Interviewer: The target is the N-terminal MTTase domain of RimO, the ribosomal protein uS12 methylthiotransferase, from Alkaliphilus oremlandii: MNVGFISLGCSKNLVVTEEIIGLFKSNHFNIVNKKEDAEIIVINTCGFIESAKQEAINTILEMAKLKNNKCKYLIVAGCLVQRYKKELEKAIPEVDLFISISEYKQIWKEIENLLD

The starting nanobody, numbered sequentially along its chain, is: QVQLQESGGGLVQAGGSLRLSCAASGGVTLDNVIAWFRQAPGKAREFAAGINVELDYTDYEDSVKGRFTISRDNAKNTMYLQMNSLKPEDTAVYYCAAAQKVPFVLRFREEKFDYWGKGTQVTVSS

Predicted complex (target, then binder):
Amino acid sequence: MNVGFISLGCSKNLVVTEEIIGLFKSNHFNIVNKKEDAEIIVINTCGFIESAKQEAINTILEMAKLKNNKCKYLIVAGCLVQRYKKELEKAIPEVDLFISISEYKQIWKEIENLLD
Amino acid sequence: QVQLQESGGGLVQAGGSLRLSCAASGGVTLDNVIAWFRQAPGKAREFAAGINVELDYTDYEDSVKGRFTISRDNAKNTMYLQMNSLKPEDTAVYYCAAAQKVPFVLRFREEKFDYWGKGTQVTVSS
């Protein structure tokens, strides 16, 4: 399956994104650059500042439009999720999995359960 | 009893500007989800601009992006719509709206809003 990644915000968030990419590669997923080609889209948000929340929400909603095409799974992780997980689940039902920061140690287990 | 009241509408030349105000009263607040909708003659009422206050998230209908700015003044319990570079196509009745029943709105659909003003007419002449 093709997997696309979007990493928003700071360098710490990029490190987490690189770790998730490694997990997908070691499980034989194909990493793609064009989100329109991705069957799985992973968005890693970093919401330490107010402008980052606007960017994160805009990005999530834009990727949600791709659920009408090749995208089968939309996964959103990061700081925004930590604070607003339940609200986001109701507001954007196109997202198949929201992963808060507190769940990062079990992130592959959560993703594997979704994809099963 | 009107709990949202629009003002600032009127007649303006194309390319001009107007600032609409919406005052809330009677127990209605502008601290959750607020929006402006507009209804052109013979058309359905459509979303123009909105704020989710909790997230500080704003969105605009595509034809007004870059020209319209929604804002609020919490101290005055008032929201605003600054409309610049007005076009004849912007001619409509403008309504302010507030959602308090649904706590988290990111897509500003008309049915999410509990309180509505009576509207103010904006007419843009060429």

Where do they meet?

Designer: On a largely helical face of the target, where Ile57, Tyr84, Leu88, Ala91 and Ile92 lie among charged residues such as Glu50, Arg83 and Glu94. The binder reaches it through CDR2 and CDR3. All structures and binding effects here are modelled estimates, untested by experiment. Each step is compared with the template, the best design so far.

Interviewer: Binder Leu106, in CDR3, rests on the target's Ile57, Ala91 and Ile92. Does predicted binding survive L106T intact?

Designer: No, it weakens sharply, and no reliable pose emerges. Threonine probably suffers from bringing a hydroxyl to a hydrophobic patch.

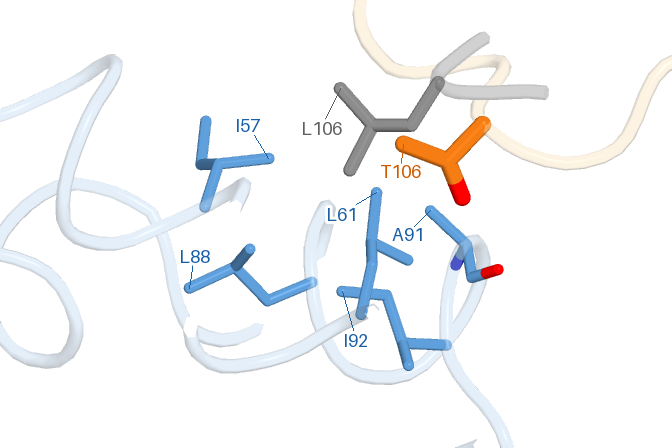
L106T near target Ile57, Ala91 and Ile92, with the old side chain gray, the new one orange and target residues blue. Throughout, dashed lines are the polar contacts of just the one model drawn; a bond that most other predictions lack is treated as absent in the text.

Interviewer: Binder Thr58, in CDR2, has a backbone hydrogen bond with target Gln54. Does T58R compromise predicted recognition?

Designer: No, recognition improves, and this becomes the template. Arginine keeps the same bond and adds no contact, so the contacts leave the gain unexplained.

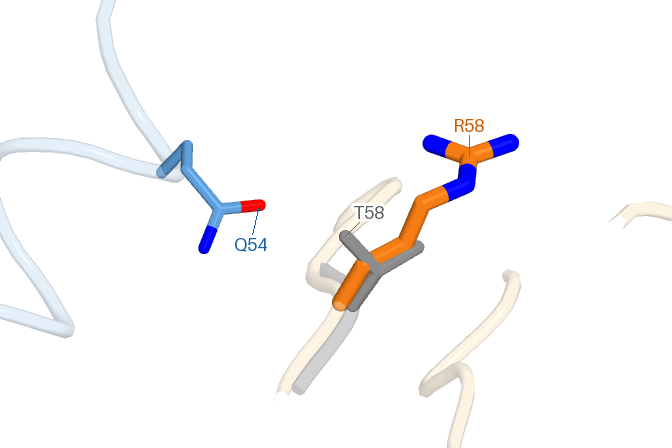
T58R beside target Gln54.

Interviewer: Binder Arg107, in CDR3, forms a salt bridge with target Glu94. Is R107G a predicted improvement or a regression?

Designer: A large regression, with no dependable placement. Glycine cannot make the bridge and may also loosen the loop.

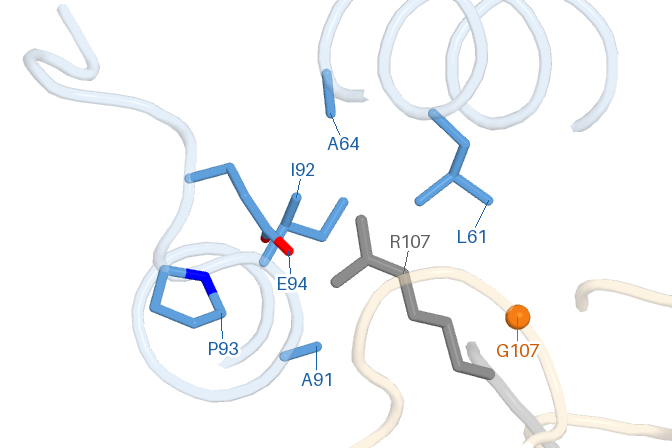
R107G near target Ala91, Ile92 and Glu94.

Interviewer: Binder Glu54, in CDR2, lies against target Tyr84 and hydrogen-bonds to it. How would you categorise E54R?

Designer: Strongly affinity-reducing, by prediction. Only a backbone hydrogen bond with Tyr84 remains, and binder Phe104 also loses that ring. A positive charge may be unwelcome near target Arg83.

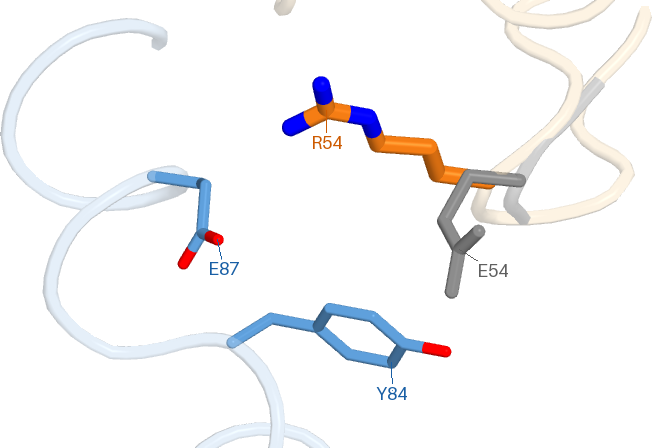
E54R with target Tyr84 and Glu87.

Interviewer: Binder Phe104, in CDR3, contacts target Tyr84 and Glu87. Does F104L reduce predicted affinity?

Designer: Yes, it seems to fall steeply. Leucine touches target Lys90 instead, and binder Glu54 loses its hold on Tyr84. The broad aromatic ring may help seat both loops.

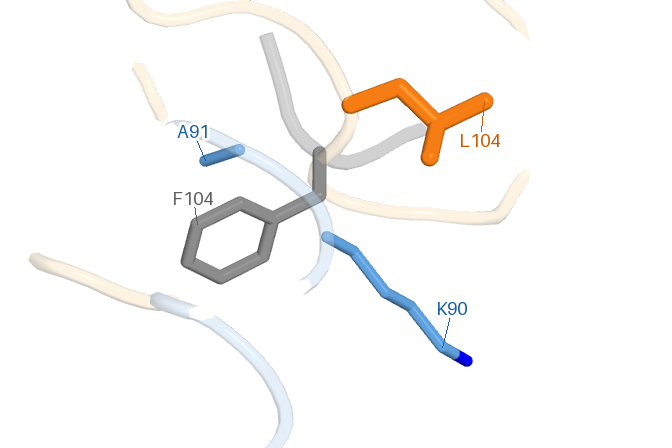
F104L near target Lys90 and Ala91, with the old binder laid onto the new pose.

Interviewer: Binder Leu55, in CDR2, nestles against target Ile57 and Tyr84. Does L55E compromise predicted binding relative to the template?

Designer: Yes, severely, leaving no credible pose. Burying a carboxylate against those side chains would probably cost too much in lost hydration.

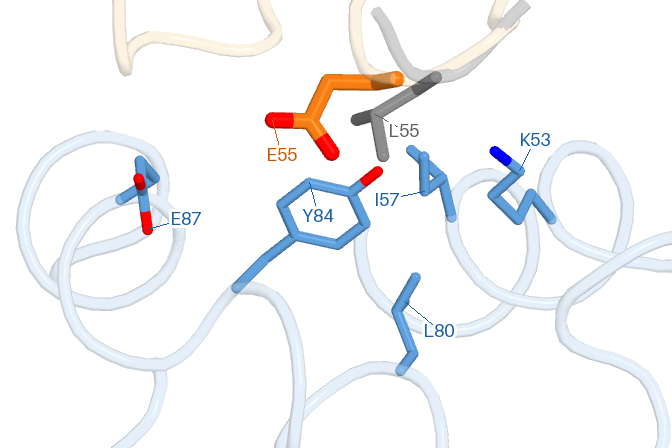
L55E near target Ile57 and Tyr84, with the variant laid onto the earlier pose.

Interviewer: Does predicted binding survive L55Q, at that same leucine?

Designer: No, it weakens greatly, again without a trustworthy pose. Glutamine is neutral, which suggests that polarity alone is enough to spoil this contact.

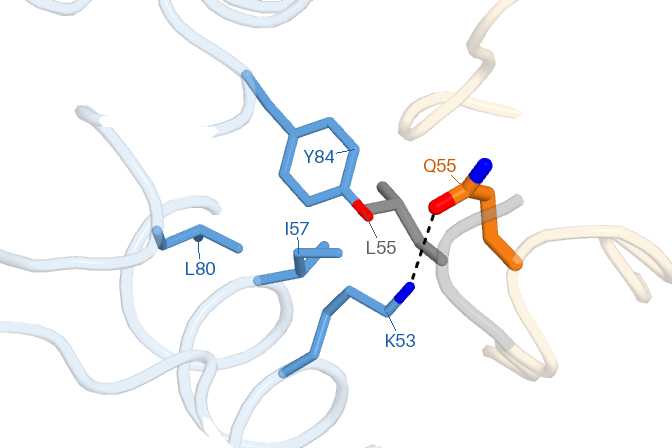
L55Q among target Lys53, Ile57, Leu80 and Tyr84.

Interviewer: Binder Tyr57, in CDR2, covers target Gln54 and Ile57 and hydrogen-bonds to target Asn58, while binder Leu106 sits on its hydrophobic patch. Does Y57Q+L106E compromise predicted recognition?

Designer: Yes, heavily, and the complex is too uncertain to read. Both swaps put polar groups where packing surfaces were, but their effects cannot be separated.

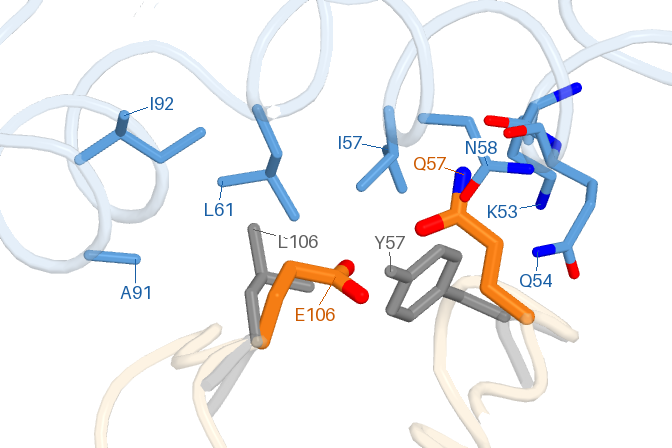
Y57Q+L106E near target Gln54, Ile57, Asn58 and Ile92, with the variant laid onto the earlier pose.

Interviewer: In CDR3, binder Val102 has no steady target contact, and Leu106 touches target Ile57, Ala91 and Ile92. Is V102F+L106V a predicted improvement or a regression?

Designer: An improvement, and both swaps enter the template. Val106 keeps Ile57 and Ile92 and trades Ala91 for target Leu61, while Phe102 makes no lasting contact. Valine is shaped like threonine but lacks the hydroxyl, which fits a preference for nonpolar side chains here. Still, neither swap can take the credit alone.

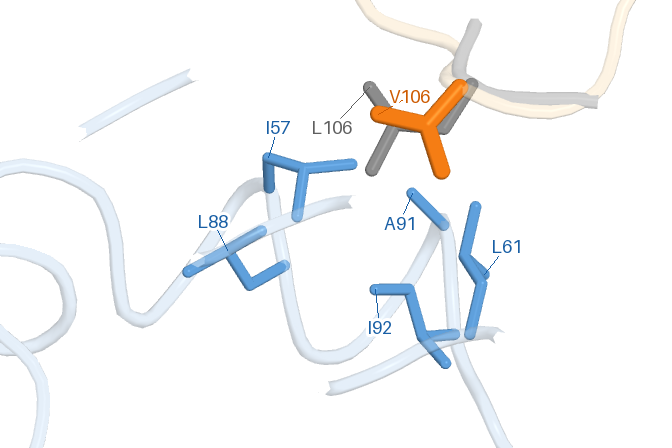
L106V among target Ile57, Leu61, Ala91 and Ile92.

Interviewer: Binder Asp56, in CDR2, touches the like-charged target Glu50, and binder Arg58 has its backbone bond with target Gln54. How would you categorise D56F+R58Q?

Designer: Strongly affinity-reducing in the prediction. Phe56 lies against target Glu50 and Lys53, and Gln58 keeps the backbone bond. The repulsion is gone, so the contacts don't explain the drop. Either the bulky ring or the missing arginine could be responsible.

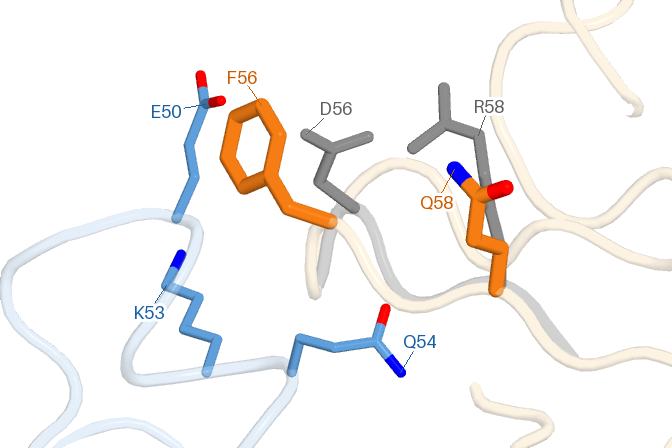
D56F+R58Q with target Glu50, Lys53 and Gln54.

Interviewer: In this template, binder Glu54 forms a salt bridge with target Arg83 as well as engaging Tyr84, and binder Leu55 touches target Ile57 and Tyr84. Does E54L+L55M reduce predicted affinity?

Designer: Yes, it seems to decrease. Leu54 touches only target Glu87. Met55 contacts target Tyr84, Glu87 and Leu88, with a backbone hydrogen bond to Lys53. CDR3 gains target Lys90, Ala91 and Leu61, but its Phe104 leaves Tyr84. The new contacts apparently fail to repay the lost ones, though either swap could be at fault.

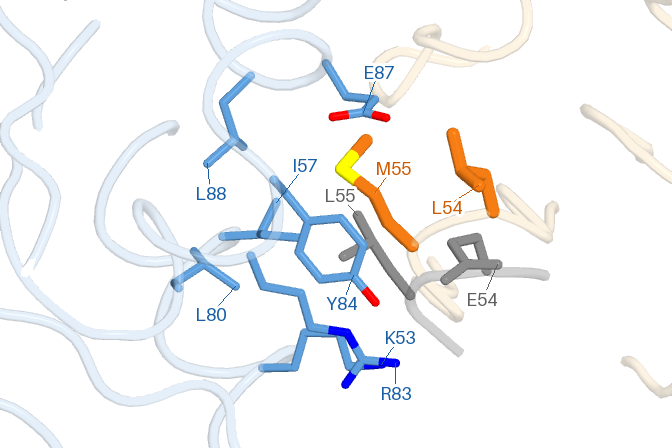
E54L+L55M near target Lys53, Arg83, Tyr84, Glu87 and Leu88.

Interviewer: Binder Phe104 now spans target Tyr84, Glu87, Leu88 and Ala91, and binder Arg107 pairs with target Glu94. Does F104Y+R107T compromise predicted binding?

Designer: Yes, greatly, and no convincing pose remains. Losing the salt bridge could be enough, so this says little about tyrosine by itself.

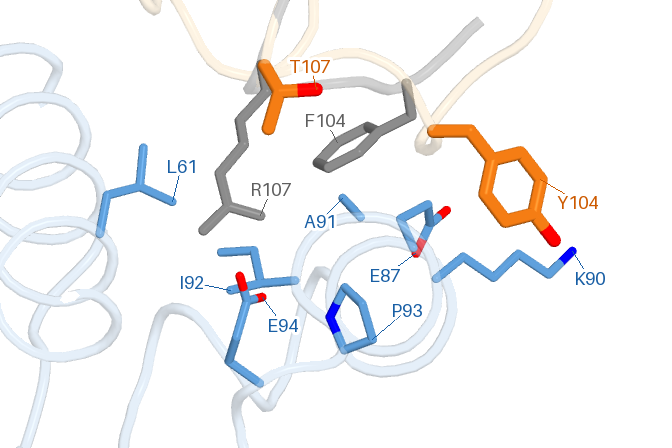
F104Y+R107T near target Glu87, Ala91 and Glu94, with the variant laid onto the earlier pose.

Interviewer: Does predicted binding survive R107E, at that same salt bridge?

Designer: No, it weakens drastically, with no reliable placement. The swap would set an acid opposite target Glu94. Together with the glycine result, this suggests the positive charge matters.

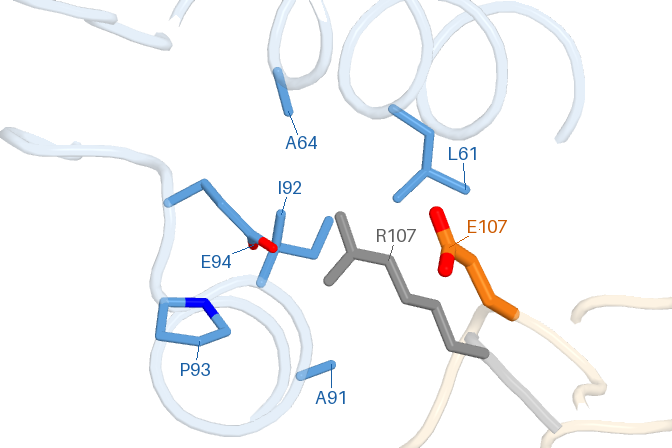
R107E near target Ala91, Pro93 and Glu94.

Interviewer: Binder Glu54 engages target Arg83 and Tyr84, and binder Tyr57 engages target Gln54, Ile57 and Asn58. Does E54I+Y57F compromise predicted recognition?

Designer: Yes, it does. The binder's Ile54 still rests on Tyr84, and its Phe57 on Gln54 and Ile57, but the salt bridge and both hydrogen bonds disappear. Packing alone seems insufficient, although the pair hides which loss matters more.

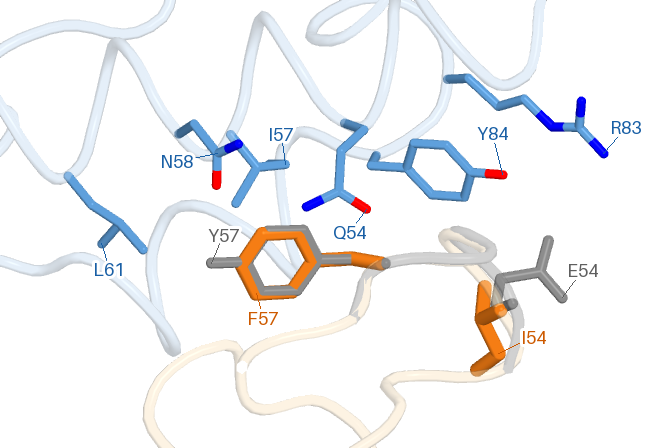
E54I+Y57F with target Gln54, Ile57, Asn58, Arg83 and Tyr84.

Interviewer: Binder Arg58 has its backbone bond with target Gln54. Is the reversion R58T a predicted improvement or a regression?

Designer: A large regression. The bond persists, and binder Glu54 even gains a backbone hydrogen bond with target Lys53. Arginine is therefore favored in two backgrounds, for reasons the contacts don't reveal. Longer-range attraction to the target's acidic residues is one possibility.

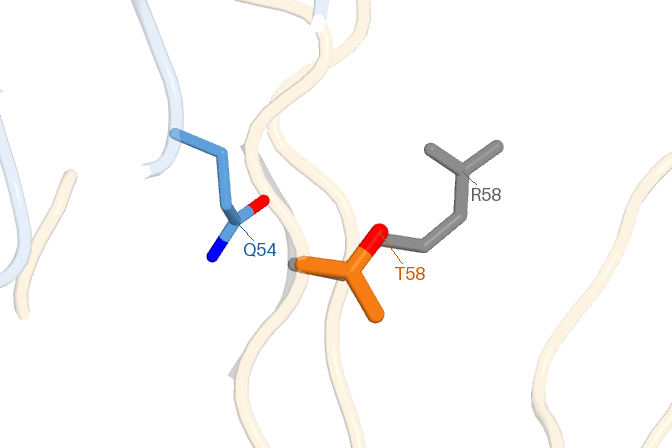
R58T beside target Gln54.

Interviewer: Binder Tyr57 supplies a ring against target Gln54 and Ile57 and a hydrogen bond to Asn58. How would you categorise Y57S?

Designer: Predicted to be strongly affinity-reducing, with no dependable pose. Serine has a hydroxyl, but is probably too short to reach Asn58 or cover Ile57.

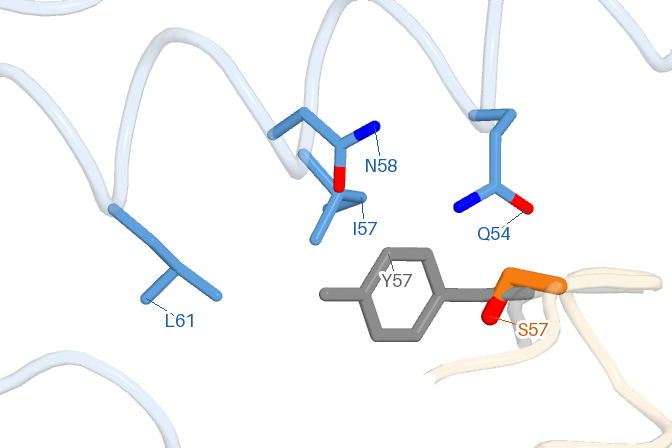
Y57S near target Gln54, Ile57 and Asn58, with the variant laid onto the earlier pose.

Interviewer: Binder Val106 sits against target Ile57, Leu61 and Ile92. Does V106D reduce predicted affinity?

Designer: Yes, it seems to drop sharply. Asp106 finds no steady contact, and the pose shifts. Binder Glu54 and Leu55 both leave target Tyr84, the first for a salt bridge with target Lys90 and the second for target Glu87. The hydrophobic patch appears to reject a charge.

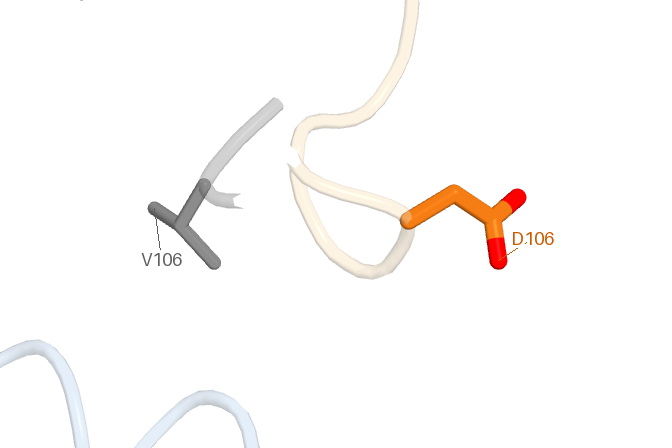
V106D with the old binder laid onto the new pose and no target residue close enough to draw.

Interviewer: Binder Asp56 still lies against target Glu50, acid beside acid. Does D56P compromise predicted binding?

Designer: No, it's an improvement, and it joins the template. Proline keeps the contact without the repulsion. Binder Leu55 gains a backbone hydrogen bond with target Lys53, and binder Arg107 now touches target Leu61 and hydrogen-bonds to the backbone of Ala91. Binder Glu54 does lose its hydrogen bond to Tyr84. Removing the charge probably helps, and proline may also steady the loop.

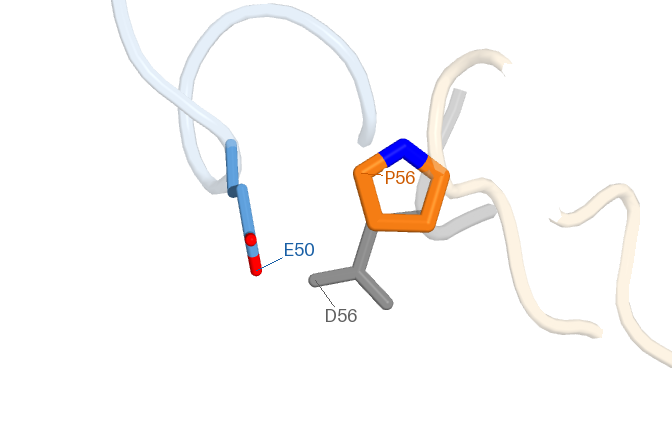
D56P beside target Glu50.

Interviewer: Which design comes out best overall?

Designer: The one carrying D56P+T58R+V102F+L106V, predicted to bind far better than the start, with a confidently modelled interface: QVQLQESGGGLVQAGGSLRLSCAASGGVTLDNVIAWFRQAPGKAREFAAGINVELPYRDYEDSVKGRFTISRDNAKNTMYLQMNSLKPEDTAVYYCAAAQKFPFVVRFREEKFDYWGKGTQVTVSS

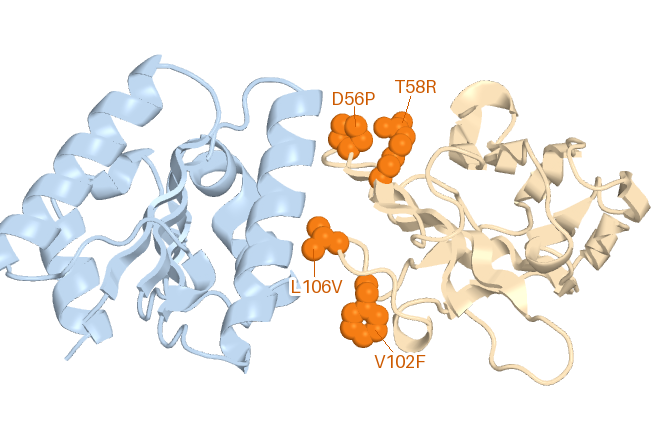
The whole final complex, with the target pale blue, the binder pale orange and side chains that differ from the start as orange spheres.

Interviewer: What does this target want from a binder?

Designer: The predictions favor a hydrophobic core on the binder: leucine at 55 against target Ile57 and Tyr84, phenylalanine at 104 across Tyr84, Glu87, Leu88 and Ala91, and a nonpolar residue at 106 against Ile57 and Ile92. Valine serves there, though it only appears alongside Phe102. Binder Tyr57 adds a ring over target Gln54 and Ile57 and a hydrogen bond to Asn58.

Around that core, they favor matched charges, with binder Glu54 facing target Arg83 and binder Arg107 facing target Glu94. They also prefer proline to aspartate at binder position 56, beside target Glu50, and arginine at binder position 58, although its only contact is through the backbone.

They disfavor polar or charged side chains at binder positions 55 and 106, losing the rings at 57 and 104, and removing or reversing the charges at 54 and 107.